A phenylalanine on a loop of the target, with leucines close by, makes a greasy patch beside a helix rich in arginine and lysine. This is the site on a DUF1990 family protein from Canibacter zhoujuaniae that our 90-residue minibinder faces. All structures and binding changes here come from computation on predicted interfaces, and none is measured.

Target: MSGVEQAARRDSFQPARLSYIEVGVSQAPDLLQFPPNDAVPFFEQVQIGLGVDRFNSALEQLMTWEAHRAAGYVVTEESAGESPSVRDGEAVYSAQGESFLRRGARVLLTPDDNNSARRFEVVRVLEGAQLEQLEQERQVVERGGMILGTADEGDTTGEVALSVELREDETVWALTRGFWHVHATGFLGLGKQQTADRATTALKRVLKTLQPTGE

Starting binder: MKFKDFYDRVVASGLSEEEQLRILADFFYEALDEFRERIRNSSLPLADEALAFIDQVEAEYDNDGAHDLDLAAVYFGLLDEIQDYLDKNI

Computed backbone of the complex, before any changes:
Amino acid sequence: MSGVEQAARRDSFQPARLSYIEVGVSQAPDLLQFPPNDAVPFFEQVQIGLGVDRFNSALEQLMTWEAHRAAGYVVTEESAGESPSVRDGEAVYSAQGESFLRRGARVLLTPDDNNSARRFEVVRVLEGAQLEQLEQERQVVERGGMILGTADEGDTTGEVALSVELREDETVWALTRGFWHVHATGFLGLGKQQTADRATTALKRVLKTLQPTGE
Amino acid sequence: MKFKDFYDRVVASGLSEEEQLRILADFFYEALDEFRERIRNSSLPLADEALAFIDQVEAEYDNDGAHDLDLAAVYFGLLDEIQDYLDKNI
């Protein structure tokens, strides 16, 4: 029975099946000018408050899927996997003791409306200390977030970064950046942008949940 | 005039969301009916397919855009796309 035991271990390490090929391109500095072929790029940001405490609170909500749940999603973790991307000593935890999401996690996001559930993989965790060209241009002091890649077939596939950042002027922002391949065939290409904009609007709703609740 | 500009004026109006959604819906359905009339009175080679697309857009709008201001914005942008297509081809 050793073969069955080994097959079971290999099954728990099955490679992620992403439904797009341009992995990591959501972070390319020139994405908006030079998106993947036939893809619709996007970048949205919203100010969600001031100060490091707002930043830390929003980051916890984002990295524990609470922002998605607050936007009406049921978050079903299909695999936390045996991902090597985060060690306990390097993991970040919420005030409630929940560990942050990790690279390689696979989730099913089920919206609270008529839209279909969609499957994603966490391609990368955006670490708070590493600032790249785009963050330097926005004068970012600290950031955190994740990159999600679509892992199912659907009307859209692509890559989505969701992040929060604290800037030098003490403002705190939530951001989404990425691209969509649109697979729905409208009449002579009409509706491609609309389909992409619907998907992006759903992301903006997640970001808006990171605003404070009117104290 | 752009349909998205009309949307922007309605949401900036100070009216309640319920009133905004009602005004937007009335205008949206009227715009779709005007598009249907233009297509039916045209010599477009794919007129039947264009009419089917308009019907699909209406059904989708009925399902969510009529009830949600953020989604309504997306649909009003689509009206601009349809208008541009018809202006170019009719």

The phenylalanine is F187. Like every residue numbered above 100 here, it belongs to the target; lower numbers belong to the binder.

The first design combines L71Y and E81L on binder helix 4, where L71 grazes R198 and T201, and E81 grazes L190, G191, Q193 and Q194. The pair is expected to improve binding greatly. Y71 lies against R198, T201 and R205, while L81 only brushes L190. Elsewhere, E60 gains a hydrogen bond to Q194, and N63 one to the backbone of N114. An aromatic ring suits long arginine side chains, and removing a charge near L190 may also help, though we cannot divide the credit. This becomes the running best.

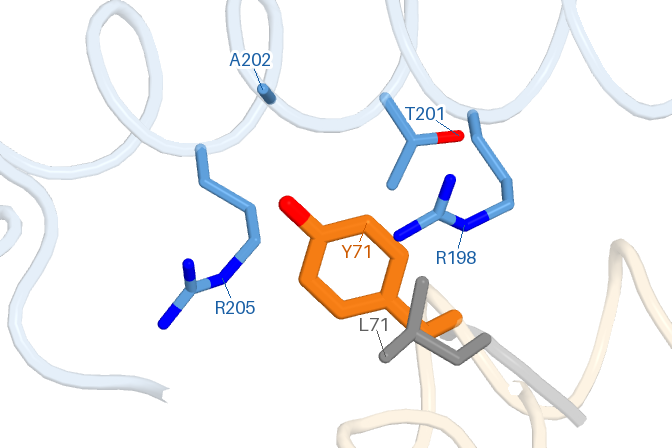
L71Y beside R198, T201, A202 and R205, with the old side chain gray, the new one orange and target residues blue. Here and below, any dashes link polar atoms that lie close in one sampled model; the discussion ignores those that don't recur across predictions.

E49N alters a helix 3 glutamate that rests against F187. When it is applied, predicted binding stays about the same. N49 still touches the ring, so the charge seems unimportant here. The change is not kept.

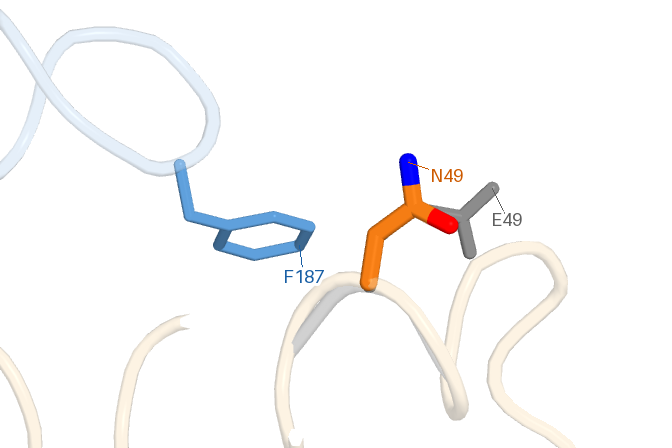
E49N beside F187.

A50L enlarges the neighboring alanine, which also touches F187. Predicted binding is better than that of the running best. L50 keeps the same partner and probably covers more of its hydrophobic surface. D64 also no longer sits close to the like-charged D113. L50 is carried forward.

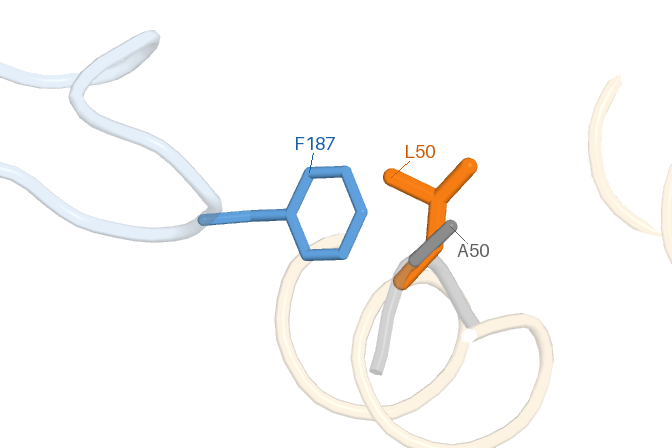
A50L beside F187.

E49T and L50I together replace two residues that contact F187. As far as modelled binding goes, the pair is detrimental. Both newcomers still reach the ring, so the contacts do not explain the loss. Threonine and isoleucine branch at the beta carbon, which helices tend to disfavor, but either could be responsible. Neither is kept.

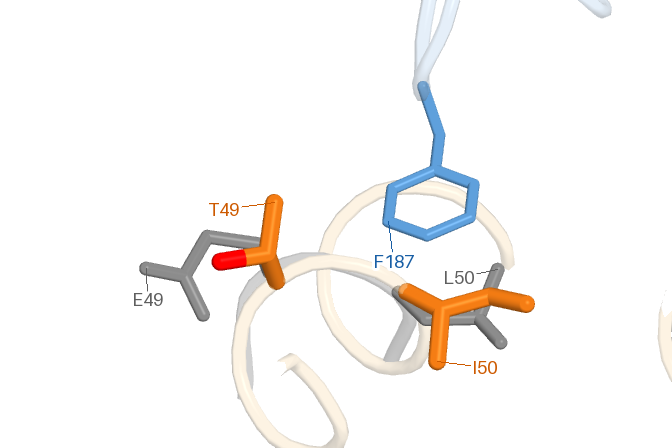
E49T and L50I beside F187.

Y71F removes the hydroxyl from the ring lying against R198, T201 and R205. This variant's computed binding is on par with that of the running best. F71 keeps all three contacts and adds A202, suggesting that the hydroxyl contributes little. Y71 stays.

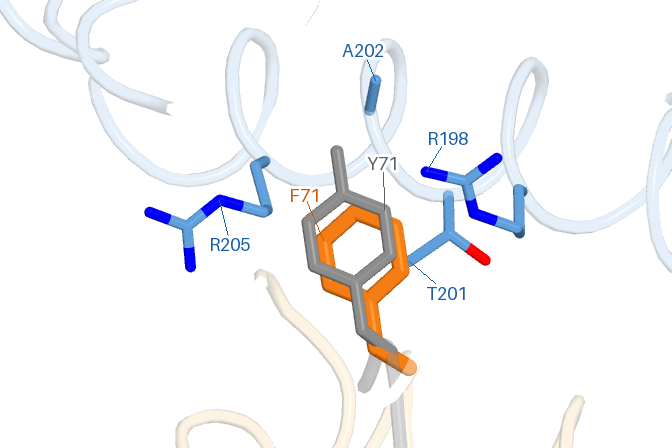
Y71F among R198, T201, A202 and R205.

Next come L46F and Y85R. L46, in a binder loop, touches F187 and L188, while Y85, on helix 4, touches both of those and L190. The variant is predicted to be a much weaker binder. F46 retains only F187, and R85 only L190. The greasy patch probably loses cover and gains an unwelcome charge, though the two effects are not separated. Both changes are dropped.

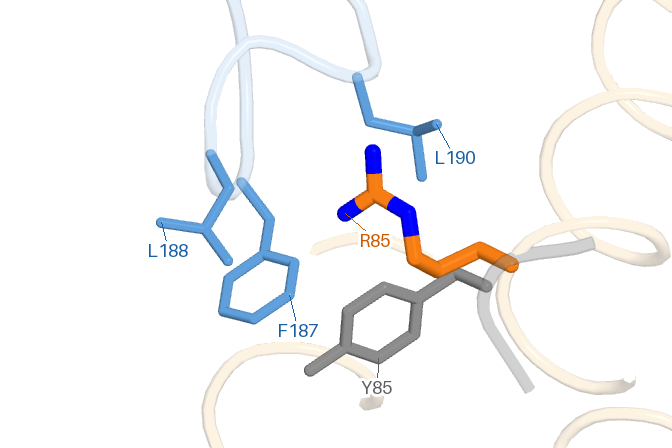
Y85R beside F187, L188 and L190.

D70Q neutralizes a helix 4 aspartate that forms a salt bridge with K208. It is expected to leave binding about as it is. Q70 makes only glancing contact with T201, K204, R205 and K208. The bridge appears dispensable, as salt bridges open to water often are. D70 stays.

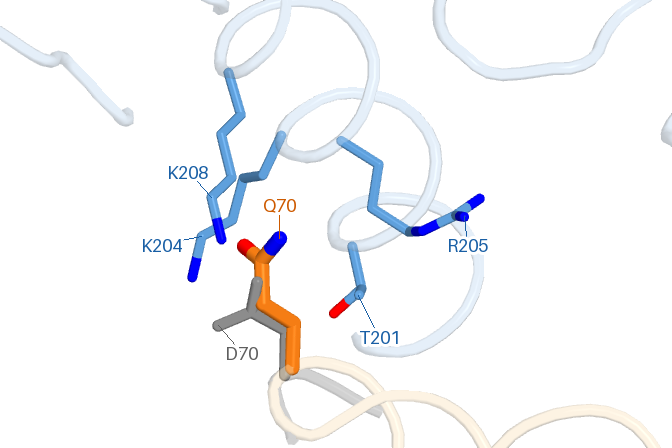
D70Q near T201, K204, R205 and K208.

Y75E replaces a helix 4 tyrosine that lies against R198 and hydrogen-bonds to it. With this change, modelled binding should hold roughly steady. E75 forms a salt bridge with R198 and a hydrogen bond to Q194, while D64 again sits near D113. One set of polar contacts seems to be traded for another of similar worth, and Y75 remains.

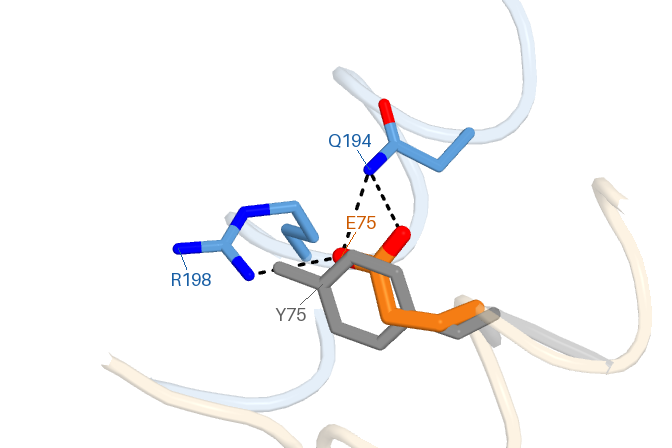
Y75E beside Q194 and R198.

N63A and V74I arrive together. N63, on helix 3, touches D113 and hydrogen-bonds to N115 and the backbone of N114; V74, on helix 4, touches Q194 and D197. Predicted binding is worse than that of the running best. A63 merely skims N114, whereas I74 adds R198 and Y75 gains contact with Q194. The lost hydrogen bonds are the likelier cause, although this design alone cannot settle it. The pair is discarded.

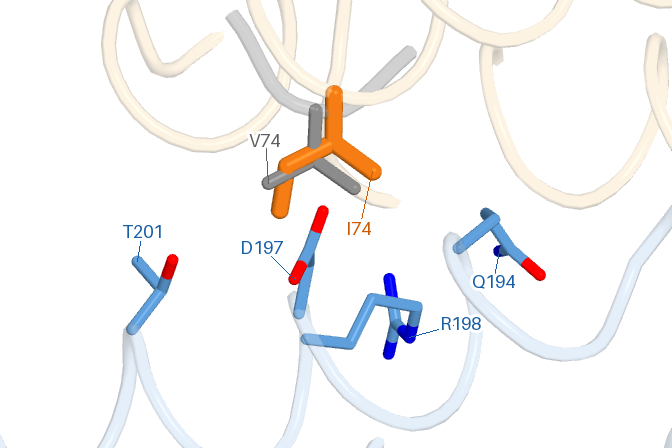
V74I among Q194, D197, R198 and T201.

L50R and D68E change the leucine against F187 and a loop aspartate that forms a salt bridge with R205. For predicted binding, the combination is severely detrimental. The binder can no longer be placed reliably, so there are no new contacts to read. A long, charged side chain in the greasy patch is a plausible culprit, but D68E cannot be cleared. Neither is kept.

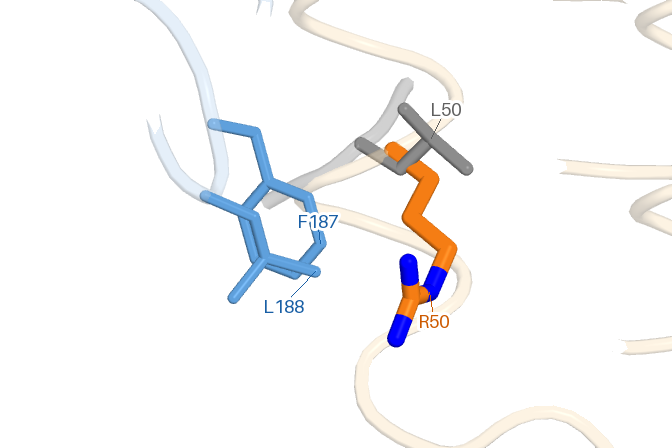
L50R near F187 and L188.

E60D shortens the helix 3 glutamate that hydrogen-bonds to Q194, and Y71W enlarges the ring against R198, T201 and R205. This variant's computed binding is weaker than that of the running best. D60 trades Q194 for a salt bridge with R198, and W71 keeps the tyrosine's contacts while adding A202. These contacts give no clear reason for the loss, a reminder that more contacts need not mean a better fit. Both changes are dropped.

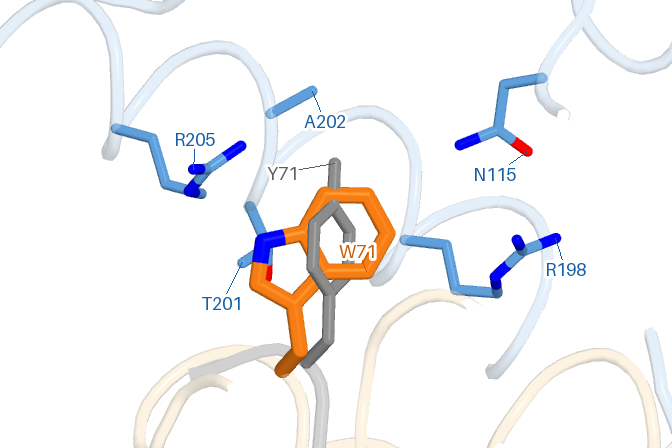
Y71W among N115, R198, T201, A202 and R205.

V74I now appears alone, replacing the valine against Q194 and D197. The variant is about equal to the running best in predicted binding. I74 again adds R198, to no evident benefit, which points to N63A as the source of the earlier loss. V74 stays.

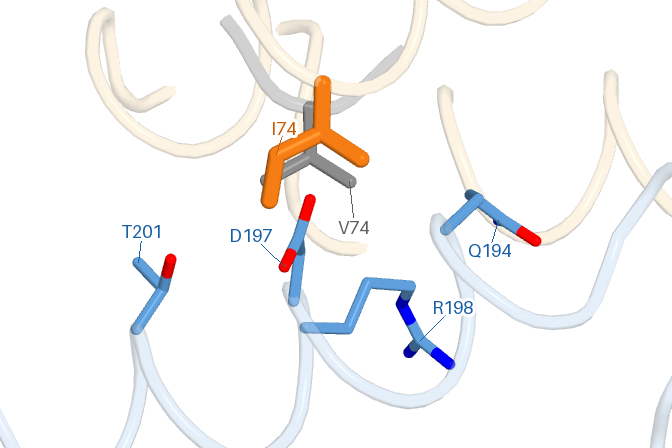
V74I on its own, among Q194, D197, R198 and T201.

E60Q and D64E both sit on helix 3, where E60 hydrogen-bonds to Q194 and D64 forms a salt bridge with R198. Together they are expected to improve binding. Q60 now rests against R198. E64 keeps the bridge and gains a hydrogen bond to N115, despite lying near the negative D113. Its extra reach may let it link the target's helix and loop, though neither change is tested alone. The pair joins the running best.

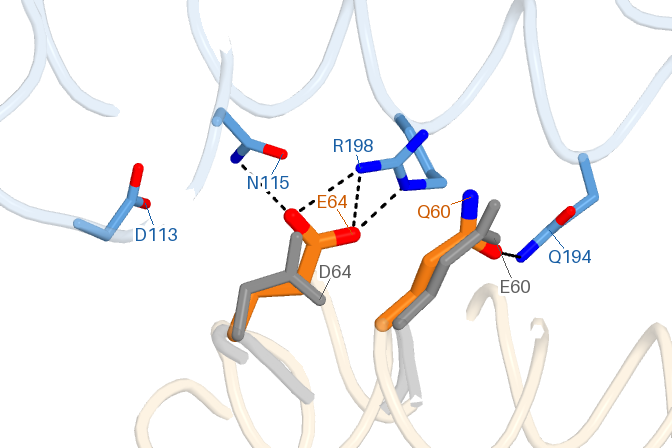
E60Q and D64E with D113, N115, Q194 and R198.

L46I swaps the loop leucine touching F187 and L188 for its isomer. When it is applied, predicted binding weakens sharply. I46 reaches only F187, and Y85 loses L190. Since the two side chains are about equally hydrophobic, shape is the likely issue. L46 stays.

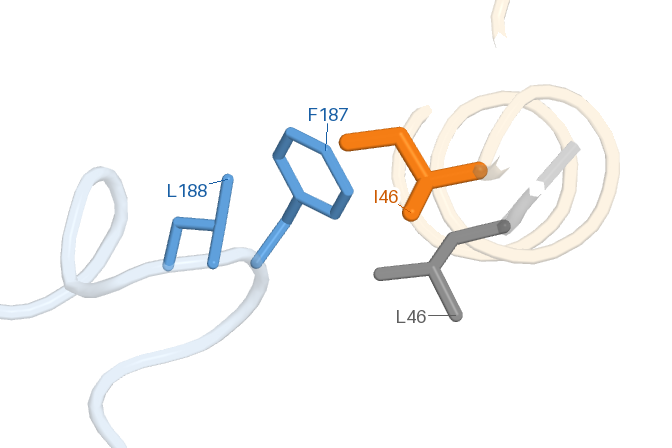
L46I beside F187 and L188.

L50N puts a polar amide in place of the leucine against F187. Modelled binding is far worse than that of the running best. N50 still touches the ring and D70 gains contact with K208, but L46 loses L188, F53 loses G186 and V74 loses Q194. A polar group here seems to loosen the packing well beyond its own position. L50 stays.

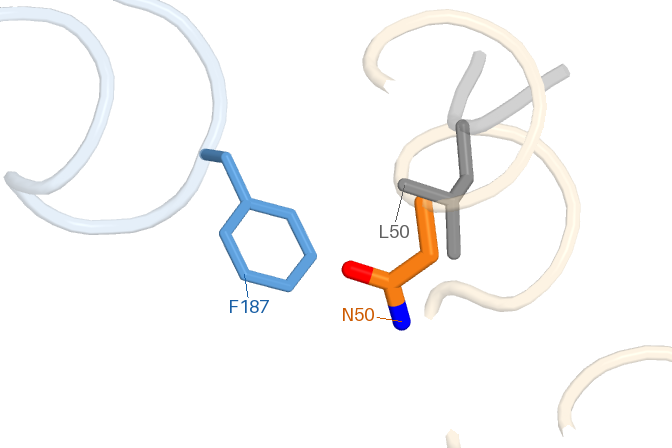
L50N beside F187.

L46I is now paired with Q60N, changing the leucine against F187 and L188 and the glutamine against R198. As far as predicted binding goes, the pair is strongly detrimental. N60 has no stable partner, and Y85 loses F187 while F53 gains L190. I46 keeps both its contacts this time, so losing L188 cannot be the whole story at this position. Both L46I designs disturb Y85, hinting that isoleucine unsettles the surrounding cluster. Neither change is kept.

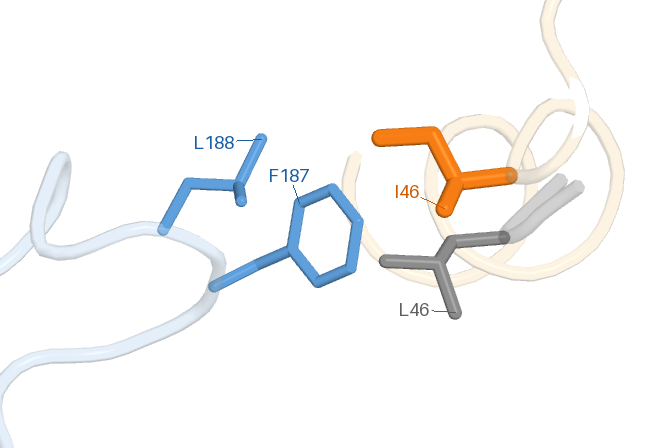
L46I, from the design that also carries Q60N, beside F187 and L188.

The best design overall carries A50L, E60Q, D64E, L71Y and E81L. Its interface is modelled with confidence, and it is predicted to bind far better than the start.

Final binder: MKFKDFYDRVVASGLSEEEQLRILADFFYEALDEFRERIRNSSLPLADELLAFIDQVEAQYDNEGAHDLDYAAVYFGLLDLIQDYLDKNI

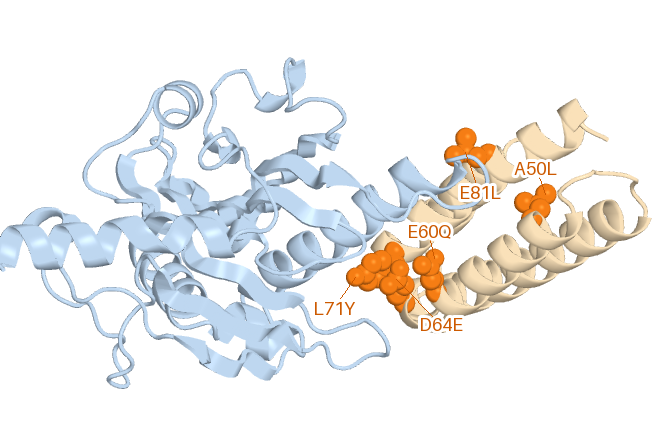
The final complex, with the target pale blue, the binder pale orange and the side chains that differ from the start as orange spheres.

The predictions favor a closely fitted hydrophobic cluster around the target's F187, L188 and L190: leucines at binder positions 46 and 50, supported by F53 and Y85. Along the target's helix, they favor tyrosine or phenylalanine at 71 against R198, T201 and R205, in designs that also carry L81. On the polar side, they favor N63 bonding to the target's N114 loop, and Q60 with E64 around R198. Positions 49, 70, 74 and 75 each tolerate a substitution without gain. The clearest things to avoid are isoleucine at 46, a polar side chain at 50 and, by inference, the loss of N63's hydrogen bonds. Phenylalanine at 46, isoleucine at 50, arginine at 50 or 85, tryptophan at 71 and shorter side chains at 60 are also suspect, though each appears only alongside another change.